The target is a 2OG-Fe(II) oxygenase.

Target sequence: MREFAESPQVAKYDATKGGHFAWHSDIGHGLAAGKRKLTLVLQLSNPDTYDGGDLEIRPSAQIQMANRAQGSVSVFPSFALHQVTLIKRGIRRSLTVWAHGPAFR

Starting binder: DSDDDDDDDDANVERTKIYESDSEEEEEIELALLRLEAALNGGSESVRKNGIFFIFSKASPDEKKEILEIAKELYKIIKDELMEVLEEEQ

Predicted starting complex, target first:
Amino acid sequence: MREFAESPQVAKYDATKGGHFAWHSDIGHGLAAGKRKLTLVLQLSNPDTYDGGDLEIRPSAQIQMANRAQGSVSVFPSFALHQVTLIKRGIRRSLTVWAHGPAFR
Amino acid sequence: DSDDDDDDDDANVERTKIYESDSEEEEEIELALLRLEAALNGGSESVRKNGIFFIFSKASPDEKKEILEIAKELYKIIKDELMEVLEEEQ
Repeated sequence: MREFAESPQVAKYDATKGGHFAWHSDIGHGLAAGKRKLTLVLQLSNPDTYDGGDLEIRPSAQIQMANRAQGSVSVFPSFALHQVTLIKRGIRRSLTVWAHGPAFR
Repeated sequence: DSDDDDDDDDANVERTKIYESDSEEEEEIELALLRLEAALNGGSESVRKNGIFFIFSKASPDEKKEILEIAKELYKIIKDELMEVLEEEQ
């Protein structure tokens, strides 16, 4: 059984279309979304090419902002609330992968 | 009560699979993978810290090691899927 049973998803946020994703958690209904334990987000876009579109995560009481560096990976529990703020200019792409099962003890 | 069941899917994001990528997306994935590979194989702690960021308030040293192994698996899966796309272009 592979921890990455779901295929990776490329997420594209486009300023001309009002790209954003309001606060949510990655735990959902259904067999796949209900098994998510860990969310890993790989930053694809060069941070100089867009404004806004920041990934913010609330693993506890305080909000933390993901690093914008191309190739960086932000790792957080899938139950944690997170958002992508409104992108103001350009396009931000990221790649999301979920680890299933008890990857952490 | 008209707002109690408001749709909390307030999002505007396009989602695709790696195999649906165009050449611009493929280039971004390749560049991101080069930087991630450098962080995973890097000789300094600074390079690793800049490549993989743990948004956990209480990750133990053992948990950090496990997350690092998962990030290596992430790298492999993304690279393998990108290579399959490139091979299918023949």

Every structure and outcome here comes from prediction, with designs judged by computed scores rather than measured affinities.

Problem: What happens on swapping the binder's arginine 15 to phenylalanine and glutamate 63 to methionine?

Solution: The design is predicted to bind more tightly and becomes the baseline, carrying both swaps forward. On the binder's first strand, Phe15 trades a hydrogen bond to target Gln9 for packing against Gln9, Ala11 and Phe21. In its third helix, Met63 settles against target Phe104, which glutamate only grazed. Both plausibly cover nonpolar surface, but their contributions cannot be separated.

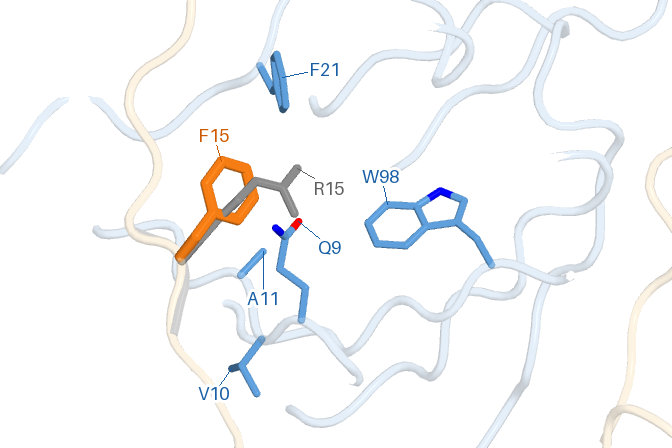
Arginine 15 to phenylalanine, old side chain gray and new orange, with target Gln9, Ala11 and Phe21 in blue. In every panel, a dashed line is a polar contact in that particular model; the text follows the consensus of the predictions, so the two can differ.

Problem: How do isoleucine 52 to methionine and phenylalanine 53 to glycine fare in the binder's second strand?

Solution: The pair underperforms in silico and is dropped. Met52 rests on target Val73, but Gly53 loses the ring's packing against target Asn67 and Ser72, and backbone hydrogen bonds along this stretch thin out. Flexible glycine may loosen the strand pairing.

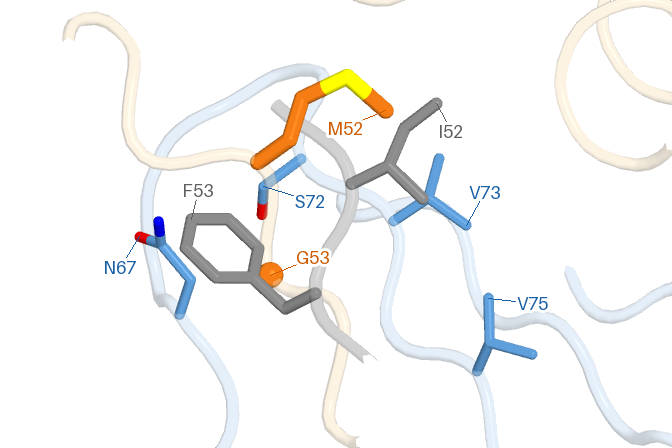
Phenylalanine 53 to glycine and isoleucine 52 to methionine, with target Asn67, Ser72, Val73 and Val75.

Problem: What about glutamate 14 to methionine with glutamate 73 to leucine?

Solution: The score is about level, so the baseline stays. Met14 keeps the backbone bond to target Lys12 but loses the packing there and the salt bridge to target Lys17, which therefore seem dispensable. Leu73 touches target Phe4, as glutamate did.

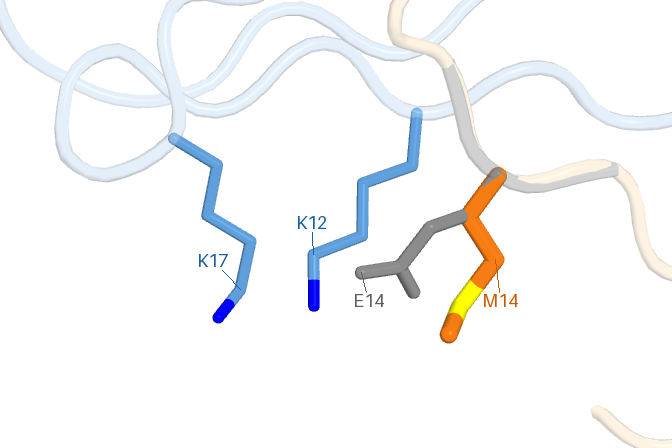
Glutamate 14 to methionine, with target Lys12 and Lys17.

Problem: What follows from glutamate 24 to aspartate, isoleucine 52 to phenylalanine and isoleucine 70 to lysine?

Solution: Predicted binding is far weaker, and the baseline stands. Lys70, in the third helix, gives up packing against target Phe4 and Leu40, a greasy patch probably unsuited to a charge. Asp24 loses a faint contact with target Arg93, while Phe52 gains packing on target Val73.

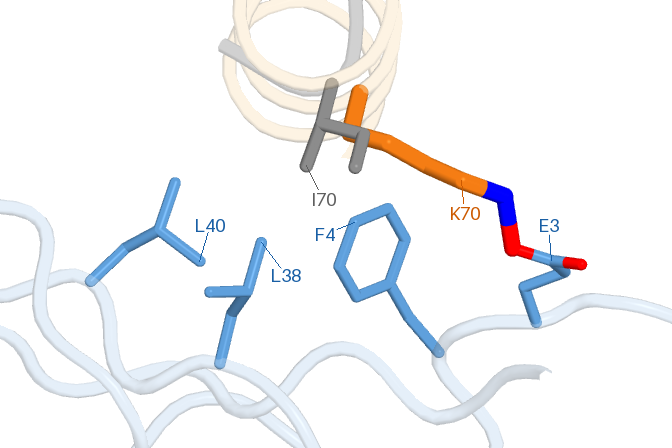
Isoleucine 70 to lysine, with target Phe4 and Leu40.

Problem: How does the binder take lysine 17 to arginine, alanine 32 to leucine and isoleucine 55 to phenylalanine?

Solution: It is far inferior by the score, so none is kept. Arg17 touches target Ser7 without the former hydrogen bond, Leu32 loses target Leu44, and Phe55 leaves target Pro59 for Met65 and Ala66. The whole pose shifts, perhaps to accommodate the added bulk.

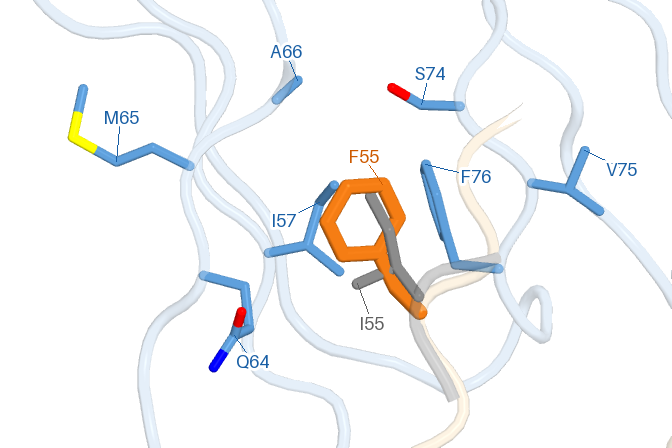
Isoleucine 55 to phenylalanine, with target Ile57, Gln64, Met65 and Ala66.

Problem: What do isoleucine 52 to glutamine and glutamate 81 to aspartate do?

Solution: They underperform badly in silico and are discarded. Gln52 gains a backbone bond to target Val73 while binder Gly51 loses its own, suggesting that the strand pairing slips. The shorter Asp81 scarcely reaches target Pro8, where glutamate rested.

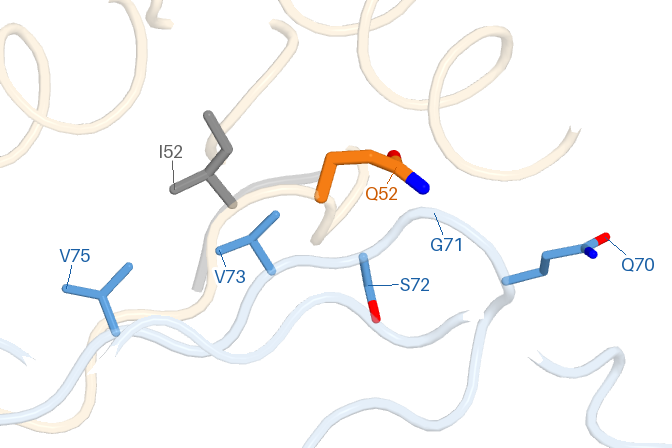
Isoleucine 52 to glutamine, with target Ser72, Val73 and Val75.

Problem: Where do aspartate 10 to serine and leucine 74 to threonine leave the design?

Solution: It roughly ties in silico, and the baseline remains. Ser10 preserves the backbone bond to target Ala22, though not the packing. Thr74 loses target Val73 but retains Val97, which binder Ile78 now also reaches, possibly compensating.

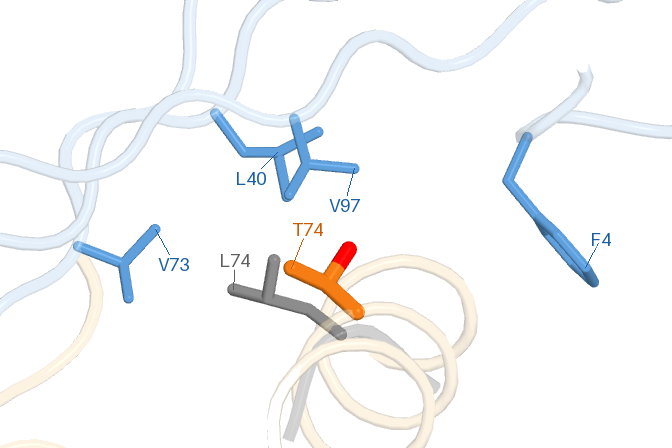
Leucine 74 to threonine, with target Val73 and Val97.

Problem: What comes of isoleucine 18 to glutamate with phenylalanine 53 to methionine?

Solution: This design is predicted to bind much more weakly and is set aside. Loop residue Glu18 abandons target Pro8 and Leu95, nonpolar partners that likely disfavor a carboxylate. Met53 keeps its backbone bonds and exchanges target Ser72 for Ala66.

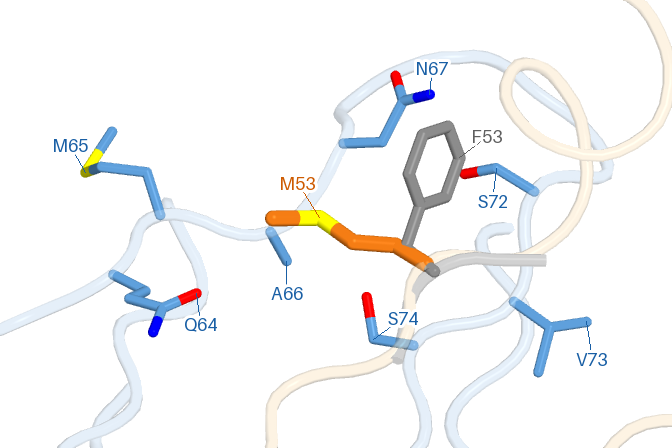
Phenylalanine 53 to methionine, with target Ala66, Asn67 and Ser72.

Problem: How about glutamate 14 to phenylalanine and phenylalanine 54 to leucine?

Solution: Predicted binding hardly changes, leaving the baseline in place. Position 14 again sheds its side-chain contacts while holding its backbone bond to target Lys12. Leu54 sits more closely against target Val75, without evident net benefit.

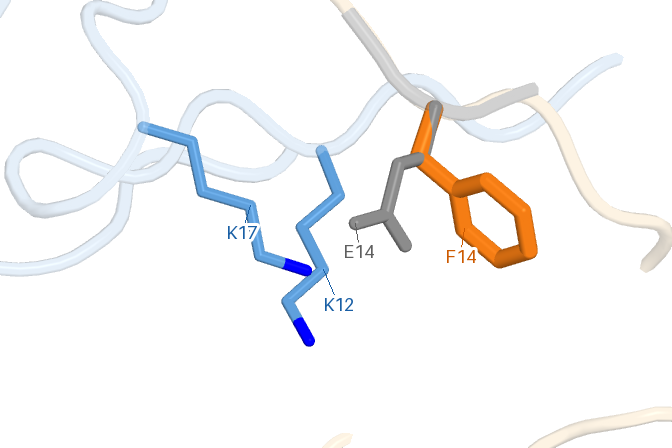
Glutamate 14 to phenylalanine, with target Lys12 and Lys17.

Problem: What results from asparagine 12 to glycine, glutamate 66 to methionine and isoleucine 78 to threonine?

Solution: The trial is far inferior by the score and is dropped. In the baseline, Asn12 hydrogen-bonds to the backbone of target Lys17 and His20, Glu66 grazes target Ala103, and Ile78 lies against target Leu95. The variant cannot be placed reliably, so there are no new contacts to explain the result.

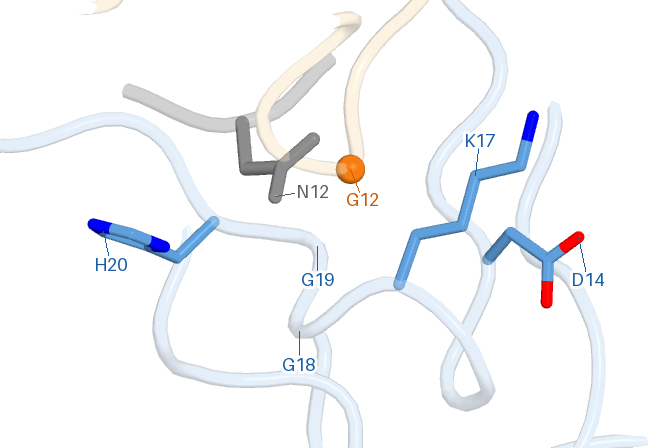
Asparagine 12 to glycine, with target Lys17, Gly18 and His20.

Problem: How do valine 13 to serine, glutamate 14 to histidine and isoleucine 18 to alanine perform?

Solution: They underperform heavily in silico, and the baseline holds. Ser13 loses target Ala11 and Tyr13, His14 pairs with target His20 instead of Lys12, and Ala18 moves from target Pro8 and Leu95 to Val10. Removing the branched nonpolar side chains may let the first strand slide.

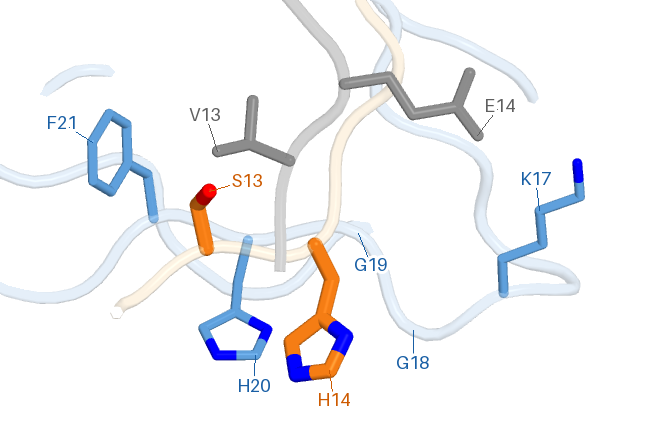
Glutamate 14 to histidine and valine 13 to serine, with the old binder laid onto the new pose beside target His20 and Phe21.

Problem: What is the effect of isoleucine 18 to phenylalanine plus leucine 31 to valine?

Solution: Much weaker binding is predicted, so neither stays. Val31 gains packing on target Gln70, but Phe18 only skims target Pro8 and Leu95, where isoleucine nestled. Shape appears to matter here as well as hydrophobicity.

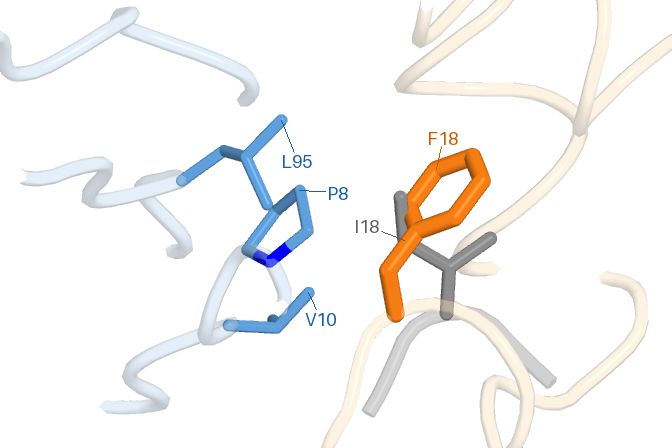
Isoleucine 18 to phenylalanine, with target Pro8, Val10 and Leu95.

Problem: What about phenylalanine 15 to tryptophan with leucine 36 to isoleucine?

Solution: The pair is far inferior by the score and is discarded. Trp15 keeps the same partners, and Ile36 adds target Leu42 to Val73, so these contacts do not explain the drop. Elsewhere, hydrogen bonds to target Ser7 and Ser45 disappear.

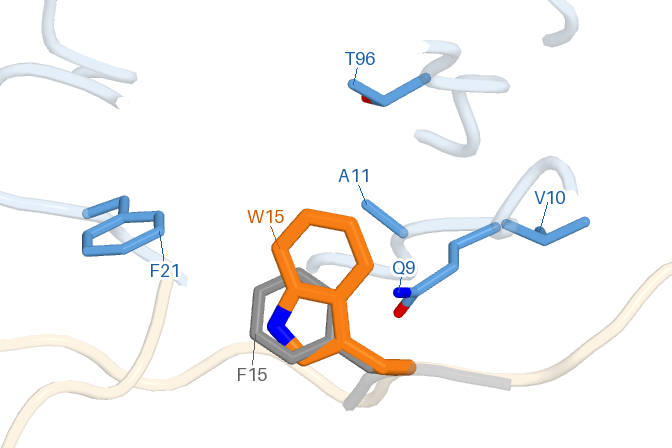
Phenylalanine 15 to tryptophan, with target Gln9, Ala11 and Phe21.

Problem: How does the design respond to aspartate 10 to leucine, glutamate 25 to arginine and phenylalanine 56 to leucine?

Solution: It is predicted to bind far more weakly, and the baseline stays. Leu56 retains target Pro77 but loses the ring's reach to Leu38, Val75, Phe76 and Phe104. Arg25 adds contact with target Val10 but brings positive charge beside target Arg93. Either swap could be costly, while Leu10 keeps its contacts with target Ala22.

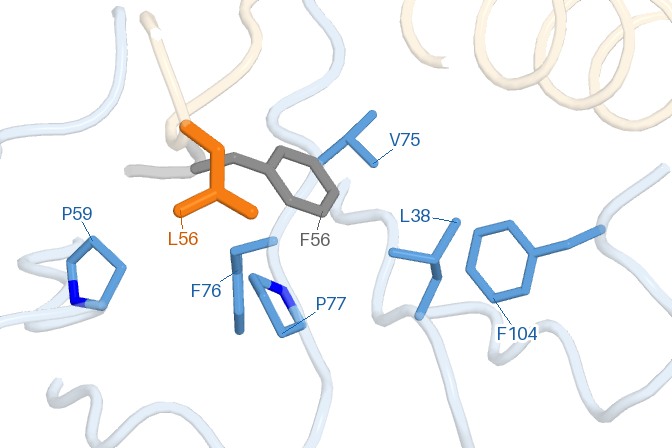
Phenylalanine 56 to leucine, with target Leu38, Val75, Phe76, Pro77 and Phe104.

Problem: What happens with glutamate 14 to arginine, isoleucine 55 to leucine and glutamate 66 to alanine?

Solution: The score is much the same, and none is adopted. Arg14 keeps only the backbone bond to target Lys12, and Ala66 loses a marginal contact with target Ala103. Leu55 trades target Pro59, Gln64 and Ser74 for Ala66, while holding Ile57 and the backbone bond to Val75, which may suffice for a side chain this size.

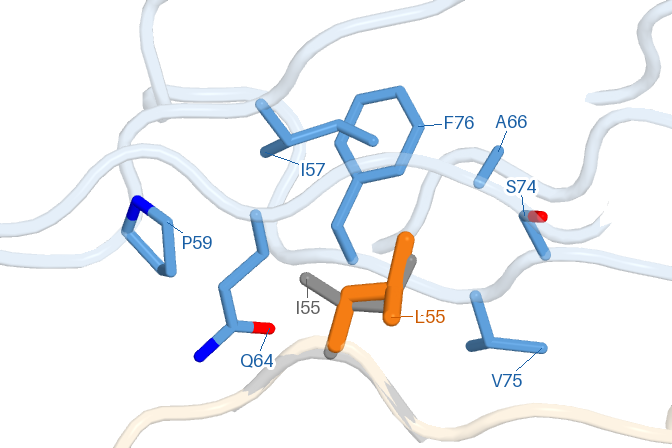
Isoleucine 55 to leucine, with target Ile57, Ala66 and Val75.

Problem: Where do phenylalanine 15 to alanine, glutamate 28 to glycine and glutamate 81 to aspartate lead?

Solution: The design greatly underperforms in silico and is set aside. Ala15 loses the ring's packing, and Asp81 again retreats from target Pro8. In the first helix, Gly28 forfeits a hydrogen bond to target Ser45 and a salt bridge to target Arg93. Any of these losses could contribute.

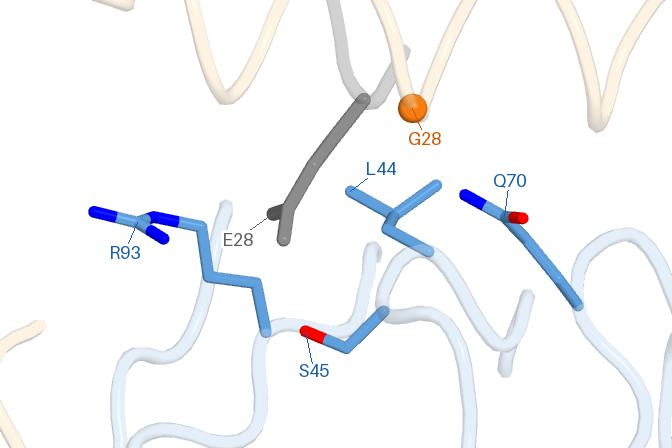
Glutamate 28 to glycine, with target Leu44, Ser45 and Arg93.

Problem: What do glutamate 14 to isoleucine, isoleucine 55 to histidine and isoleucine 77 to arginine bring?

Solution: The design is superior by the score and becomes the baseline. His55 loses target Pro59 but adds a hydrogen bond to target Gln64. Arg77 preserves packing against target Phe4 and Pro8 and bonds to the Phe4 backbone. Ile14 keeps just the backbone bond to target Lys12. Adding polar bonds while retaining most packing may explain the gain, though no swap is tested alone.

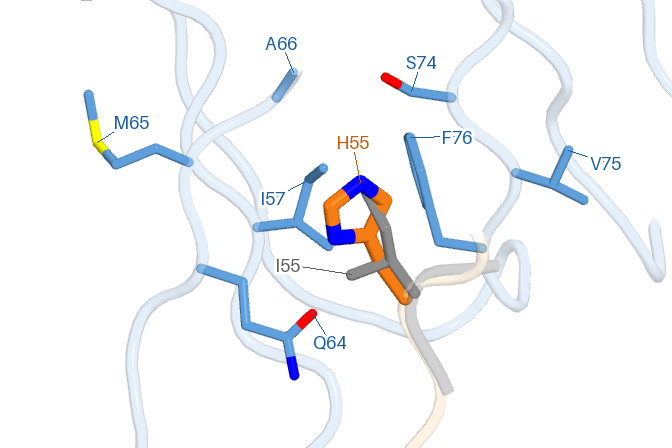
Isoleucine 55 to histidine, with target Ile57, Gln64, Ser74 and Val75.

The best design carries Ile14, Phe15, His55, Met63 and Arg77, and is predicted to bind far more tightly than the start, with a confidently modelled interface.

Final binder: DSDDDDDDDDANVIFTKIYESDSEEEEEIELALLRLEAALNGGSESVRKNGIFFHFSKASPDMKKEILEIAKELYKRIKDELMEVLEEEQ

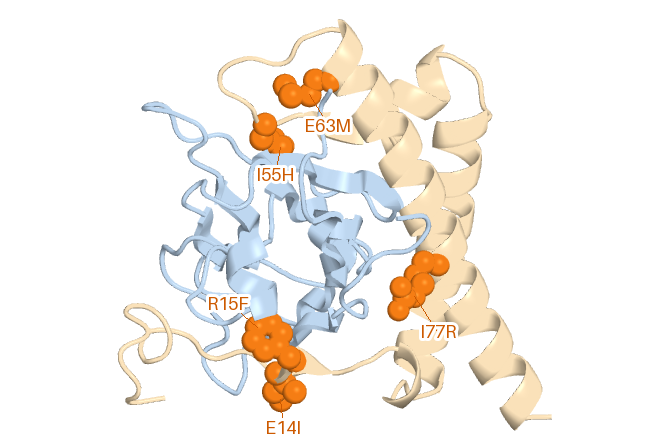
The final complex, target pale blue and binder pale orange, with side chains that differ from the start as orange spheres.

The predictions favor a binder whose strands pair with the target backbone at Val10 and Lys12 and at Val73 and Val75, supported by well-fitted nonpolar side chains. On the binder, that means phenylalanine at 15, 53 and 56, branched residues at 13, 18 and 70, and possibly methionine at 63. Favored polar contacts join binder Asn12 to the target backbone, Glu28 to target Ser45 and Arg93, His55 to target Gln64, and Arg77 to target Phe4. Binder position 14 accepts varied side chains.

Because the swaps come in groups, these preferences are inferences. The predictions argue against charge at binder positions 18 and 70, glycine at 12, 28 and 53, smaller side chains at 15, 56 and 81, and extra bulk at 15, 18 and 32.